# Reading the interface between a nanobody and ThiS

The target, bacterial thiamine biosynthesis protein ThiS: MKVRVLKLGHAAKEVEVGAGTTVEEALQASGIEQDGYSVTVNGVGANLSASTREGDVIALVPKVEGGN

The starting nanobody: QVQLQESGGGLVQPGGSLRLSCAASGSISALDYGGWYRQAPGKQREPVAISLGERTILYAEPVKGRFTISRDNAQNKVYLQMNSLKPEDTAVYYCWLFDVDYLHQSWGQGTQVTVSS

This is the structural model for those sequences.
Amino acid sequence: MKVRVLKLGHAAKEVEVGAGTTVEEALQASGIEQDGYSVTVNGVGANLSASTREGDVIALVPKVEGGN
Amino acid sequence: QVQLQESGGGLVQPGGSLRLSCAASGSISALDYGGWYRQAPGKQREPVAISLGERTILYAEPVKGRFTISRDNAQNKVYLQMNSLKPEDTAVYYCWLFDVDYLHQSWGQGTQVTVSS
């Protein structure tokens, strides 16, 4: 299945991943570094452990205040 | 290719207001991922107000309650209404757009906003 990884202001890539692939695994497959950026999936905050689905947009957003 | 042009920047006193506009032209599929960044001298470019998909909007904490992002899909424009401006809002403001289908991020040339007495 295909997912898209966007690091806001830096890079974007489409990656092919298997069923059950997590956000973290998809990020690793993309080669795009998180660098403390917050993670969203389709615009909604998500954990690195969340599962991905076909056509997901994983967006890395620069930290905003209170992101911890 | 998408081309972005900002307008509406300028010099304003503290407590004042400005409305920034961003006109998008070229091959645009949607305005779902778009917004505004800013860069103050000597600092990294940072997001200010970002639309992530159809219904999610994120604001940087220092601007919450003062800035409002909006868009006009019919005219391919994105706006930033800036109220209660403070000197720390002084920066070059950049329009940003991500085309999900083509995996391209586009930036405007920037518009200067200066908040000073």

Numbering is sequential along each chain and follows no antibody scheme. Residues belong to the binder unless marked as the target's.

The site combines hydrophobic target residues, including Leu6, Leu8, Val57 and Val61, with a charged group, target Arg4, Lys13 and Glu14. The nanobody's CDR3 loop covers target Leu6 and the charged group, CDR1 meets target Val57, and CDR2 reaches target Leu8, Gly43 and Val61.

All structures and outcomes here are computed predictions, with nothing measured. Each trial mutates the running best, initially the starting nanobody, and is compared with it.

## Trial 1

Would Tyr33→Arg with Phe98→Trp make predicted binding worse or better?

Result: Worse. Originally Tyr33 rests on target Val57, and Phe98 on target Leu6 and Ala12. The mutant cannot be placed reliably. A charge or a larger ring may suit these nonpolar surfaces poorly, but the two effects cannot be separated.

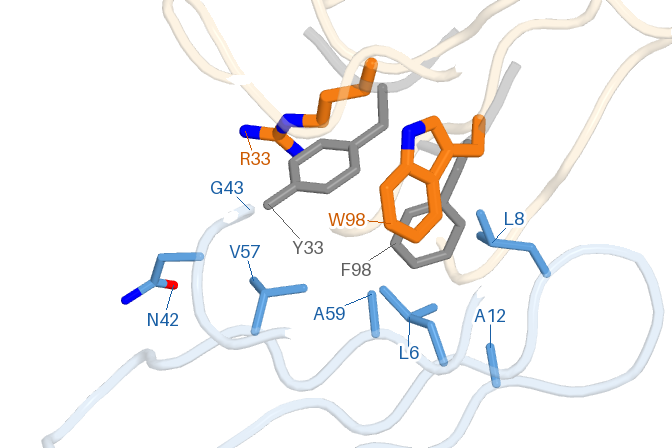
Tyr33→Arg and Phe98→Trp near target Leu6, Ala12 and Val57, with old side chains gray, new ones orange and target residues blue. Each close-up shows one of several predicted models, with close polar atoms joined by dashes; the discussion ignores those that don't recur across predictions.

## Trial 2

How do Leu52→Ile, Tyr59→Ile and Asp101→Ser rate together in prediction: helpful, harmful or neutral?

Result: Neutral, so the starting design stays. Position 52 gives up target Leu8 and Val61 and only grazes target Gly43, while positions 59 and 101 remain peripheral. Tyr33 trades target Val57 for Leu8 and Ala59, and Arg55 takes over Thr56's hydrogen bond to the target Gly43 backbone. Gains and losses may cancel.

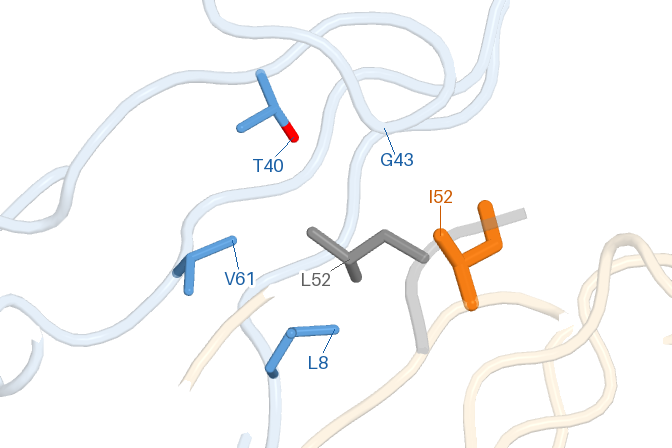
Leu52→Ile beside target Leu8, Gly43 and Val61.

## Trial 3

Is Val100→Pro expected to make the binder stickier?

Result: No, about equally sticky, and it is not kept. Valine lies against target Arg4, whereas proline hydrogen-bonds to that residue through its backbone. Glu61 also reaches target Gly66. The exchange seems roughly even.

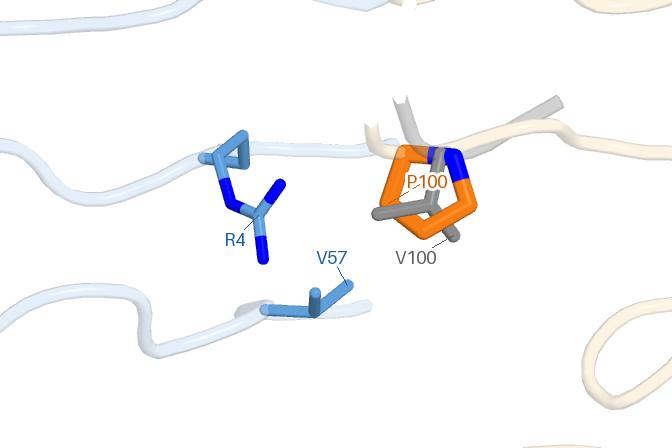
Val100→Pro with target Arg4 and Val57.

## Trial 4

Is predicted binding improved by combining Val100→Pro, Tyr102→Leu and Leu103→Val?

Result: It appears so, and all three are carried forward. Pro100 again bonds to target Arg4. The shorter Val103 keeps target Lys13 and Glu14 but exchanges target Arg4 for Ala12, plausibly a snug partner for a small hydrophobic group. Position 102 has no stable contact before or after. Since proline alone is neutral, the gain seems to need at least one of the other mutations.

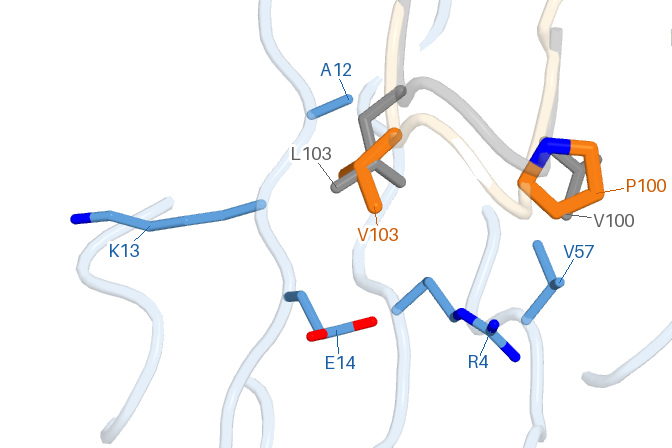
Leu103→Val and Val100→Pro among target Arg4, Ala12, Lys13, Glu14 and Val57.

## Trial 5

Do Thr56→His and Val103→His cost anything in predicted binding?

Result: Yes, a great deal. In the running best, Thr56 hydrogen-bonds to the target Gly43 backbone, and Val103 lies along the target strand from Ala12 to Glu14. With two histidines, the binder's placement becomes uncertain. Either ring could crowd a spot that accepts a smaller side chain.

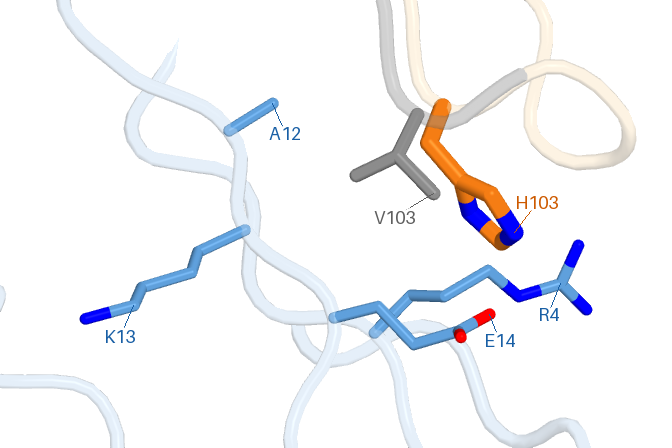
Val103→His near target Arg4, Ala12, Lys13 and Glu14.

## Trial 6

Where does Leu58→Tyr stand against the running best in predicted binding?

Result: Ahead, and it is kept. Leucine touches target Val61 alone, while tyrosine spans target Val61 and Pro62. Aromatic rings often sit well against proline, which may explain the gain. Other contacts adjust too: Tyr33 adds target Leu6 and Ala59, Leu52 moves from target Leu8 to Asn42, and Thr56 releases target Gly43.

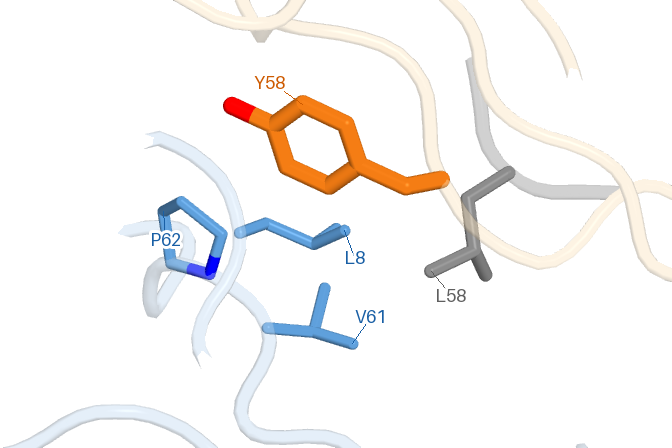
Leu58→Tyr beside target Leu8, Val61 and Pro62.

## Trial 7

Would Tyr33→Ile make modelled binding worse or better?

Result: Far worse. Tyr33 bridges target Leu6, Val57 and Ala59, and the isoleucine variant has no dependable binding position. Hydrophobicity alone is apparently insufficient here; the reach and flat face of tyrosine probably matter.

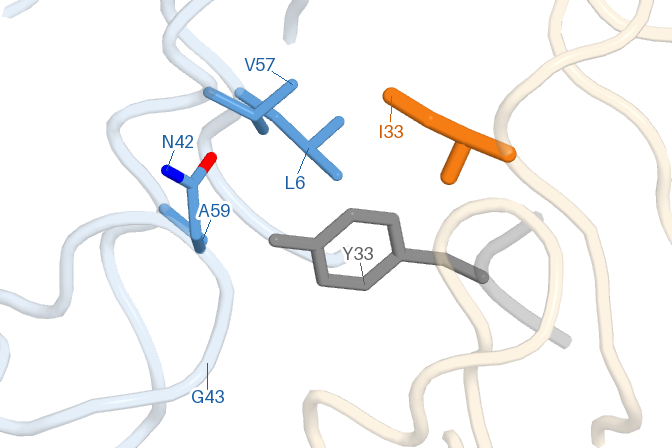
Tyr33→Ile with target Leu6, Val57 and Ala59.

## Trial 8

How does Val103→Lys rate in prediction: helpful, harmful or neutral?

Result: Very harmful. Valine's fit against target Ala12, Lys13 and Glu14 gives way to an uncertain complex. Although target Glu14 offers an opposite charge, lysine may be too long, or may be repelled by target Arg4 and Lys13.

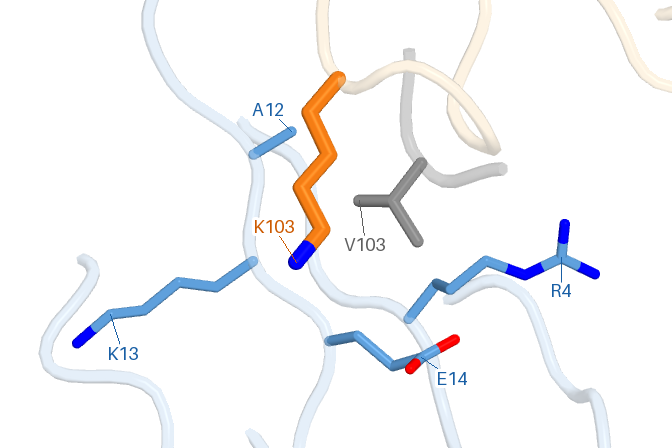
Val103→Lys among target Arg4, Ala12, Lys13 and Glu14.

## Trial 9

Are Tyr33→Trp and Val103→Tyr expected to make the binder stickier?

Result: No, much less sticky. Both enlarge side chains already in contact, one at target Leu6, Val57 and Ala59, the other at target Ala12 to Glu14. Crowding is plausible, but there is no trustworthy structure to show where.

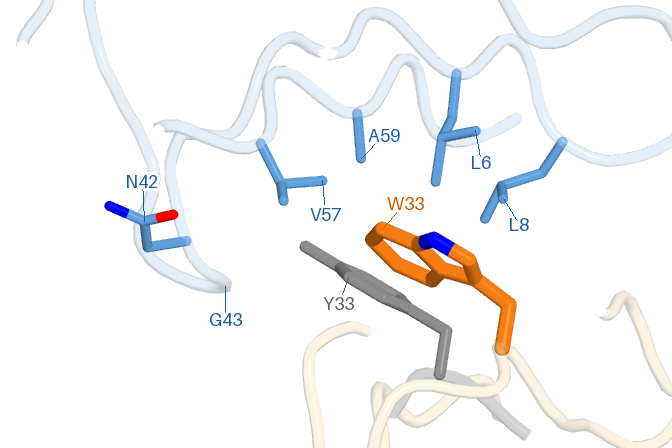
Tyr33→Trp near target Leu6, Val57 and Ala59.

## Trial 10

Is predicted binding improved by Leu52→Tyr with Asp101→Tyr?

Result: It appears not; it worsens. Tyr52 keeps target Asn42 and adds Gly43, and Tyr33 gains hydrogen bonds to target Thr40 and Gly43. However, position 101 loses its light touch on target Arg4, and Pro100 leaves target Val57. Those losses, or removing a negative charge near arginine, may outweigh the new contacts.

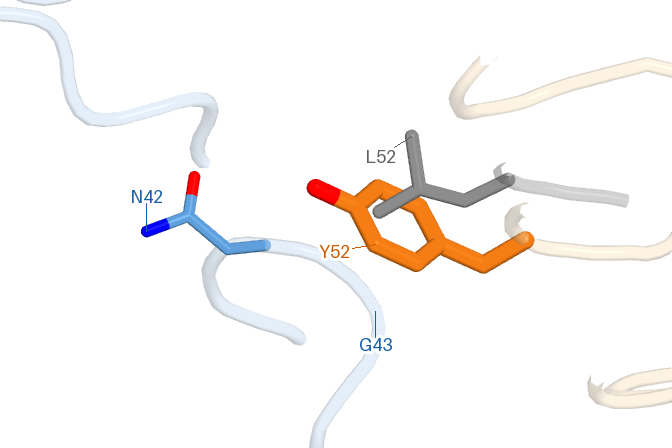
Leu52→Tyr beside target Asn42 and Gly43.

## Trial 11

Do Leu52→Val and Arg55→Ser cost anything in computed binding?

Result: Yes, binding is predicted to fall. Val52 loses target Asn42 and merely brushes Gly43, while Ser55 lacks arginine's faint contact with target Gly43 and Val44. The shorter side chains probably cover this loop less well, and a new salt bridge from Asp101 to target Arg4 does not rescue the design.

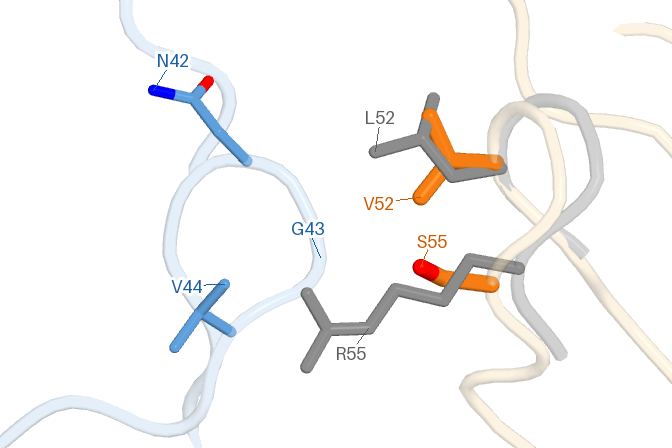
Leu52→Val and Arg55→Ser with target Asn42, Gly43 and Val44.

## Trial 12

Where does Arg55→Val with Tyr58→Leu stand against the running best in predicted binding?

Result: Behind. Leu58 keeps target Val61 but loses Pro62, and Val55 has no lasting contact. The binder shifts, with Tyr33 leaving target Leu6 and Ala59 and Leu52 returning to target Leu8. This largely reverses trial 6, suggesting that the lost tyrosine matters, though Val55 may contribute.

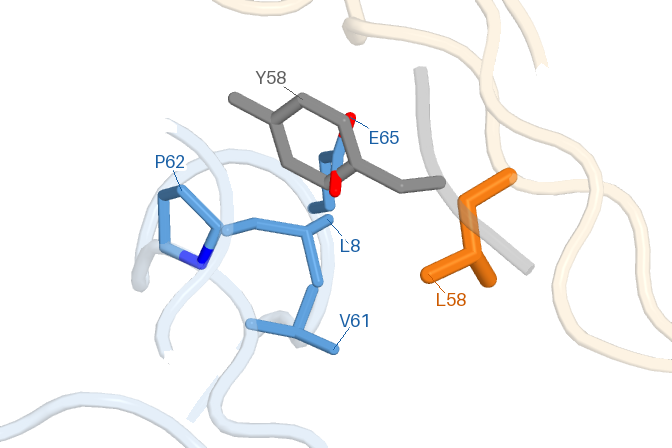
Tyr58→Leu near target Leu8, Val61 and Pro62.

## Trial 13

Would Tyr33→Thr, Tyr58→Trp and Asp101→Met together make predicted binding worse or better?

Result: Far worse. Two tyrosines that cover hydrophobic target surface are replaced, along with the acid near target Arg4, and no reliable arrangement emerges. Trial 7 makes losing Tyr33 a likely cause, without clearing the other mutations.

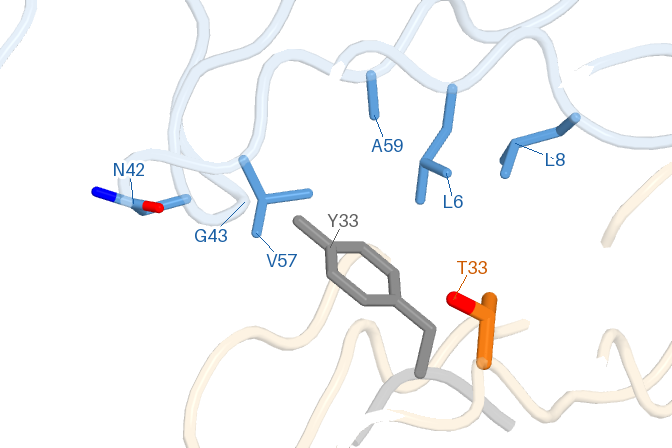
Tyr33→Thr with target Leu6, Val57 and Ala59.

## Trial 14

How do Tyr58→Leu and Val103→Phe rate in prediction: helpful, harmful or neutral?

Result: Very harmful. The old side chains meet target Val61 and Pro62 and target Ala12 to Glu14; the new ones cannot be located with confidence. Leu58 still allows a defined complex in earlier trials, so the bulk of Phe103 is the stronger suspect.

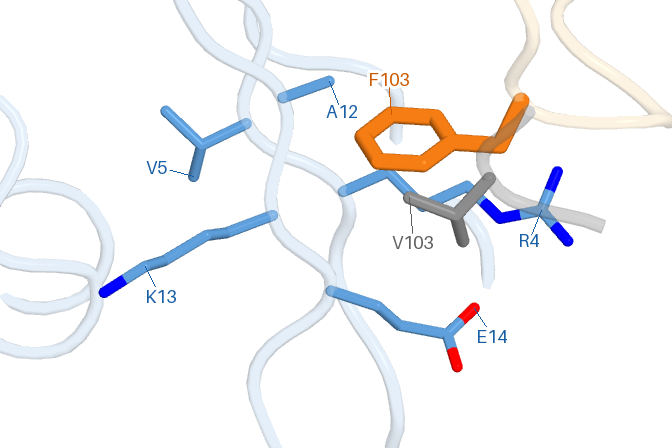
Val103→Phe beside target Arg4, Ala12, Lys13 and Glu14.

## Trial 15

Are Arg55→Ser, Asp101→Glu and Gln105→Thr expected to make the binder stickier?

Result: No, much less sticky. Ser55 loses light contact with target Gly43 and Val44, and Thr105 with target Leu6 and His10 to Ala12. Glu101 skims target Arg4 as aspartate does. The binder shifts: Tyr37 gains a hydrogen bond to the target Leu8 backbone, but Leu52, Trp96 and Pro100 lose target Asn42, Leu6 and Val57, respectively. The longer Arg55 and Gln105 may help hold the binder's orientation.

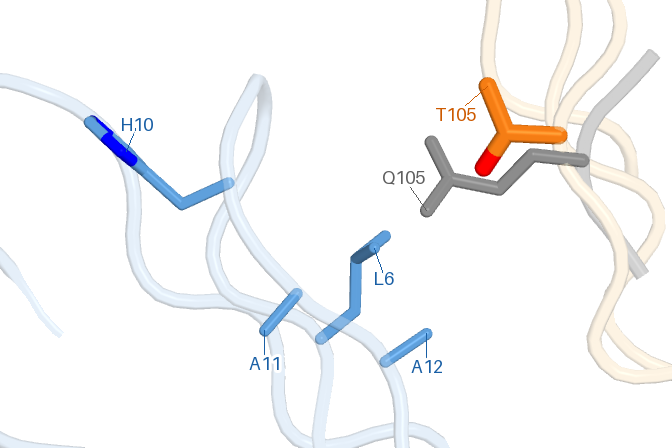
Gln105→Thr near target Leu6, His10, Ala11 and Ala12.

## Trial 16

Is predicted binding improved by Gly34→Val with Asp101→Glu?

Result: It appears so, and both are kept. Position 34 has no stable target contact in either form, and position 101 still only grazes target Arg4. Elsewhere, Pro47 gains target Leu8. The mutated residues' contacts do not explain the improvement, though valine might steady the backbone beside Tyr33.

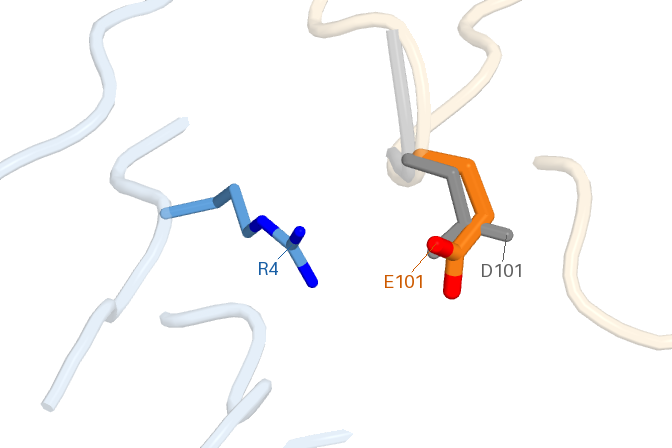
Asp101→Glu beside target Arg4.

## The overall best design

The final sequence: QVQLQESGGGLVQPGGSLRLSCAASGSISALDYVGWYRQAPGKQREPVAISLGERTIYYAEPVKGRFTISRDNAQNKVYLQMNSLKPEDTAVYYCWLFDPELVHQSWGQGTQVTVSS

This design carries Gly34→Val, Leu58→Tyr, Val100→Pro, Asp101→Glu, Tyr102→Leu and Leu103→Val. It is predicted to bind far better than the start, with a confidently modelled interface.

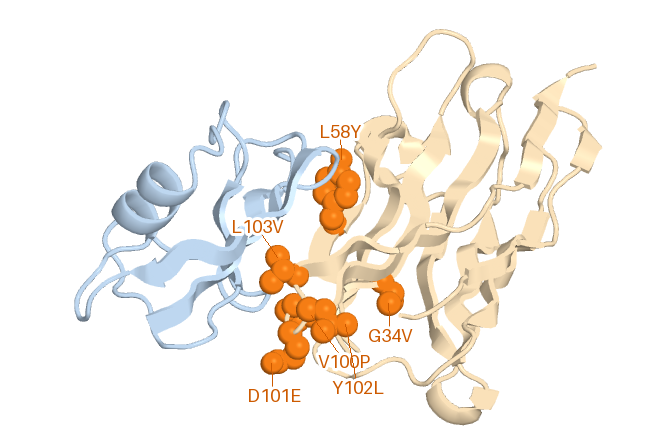
The whole final complex, with the target pale blue, the binder pale orange and side chains that differ from the start as orange spheres.

## What ThiS wants from a binder

The predictions favor aromatic and hydrophobic cover over the target's nonpolar surface. Tyr33 spans target Leu6, Val57 and Ala59, while Tyr58 covers target Leu8, Val61 and Pro62 and outperforms leucine. Pro47, Ile50, Trp96 and Phe98 complete the cover around target Leu6 and Leu8. Hydrogen bonds join Tyr37 and Arg55 to the backbone of target Gly9 and Gly43, and the Pro100 backbone to target Arg4.

At position 103, they favor a compact aliphatic residue such as valine against target Ala12 to Glu14. Leu52, Arg55, Gln105 and the pairing of Val34 with Glu101 also look worth keeping, though that evidence comes only from combined mutations.

The predictions argue most strongly against replacing Tyr33 or putting lysine or a ring at position 103. Every such variant fares worse, although only Ile33 and Lys103 are tested alone.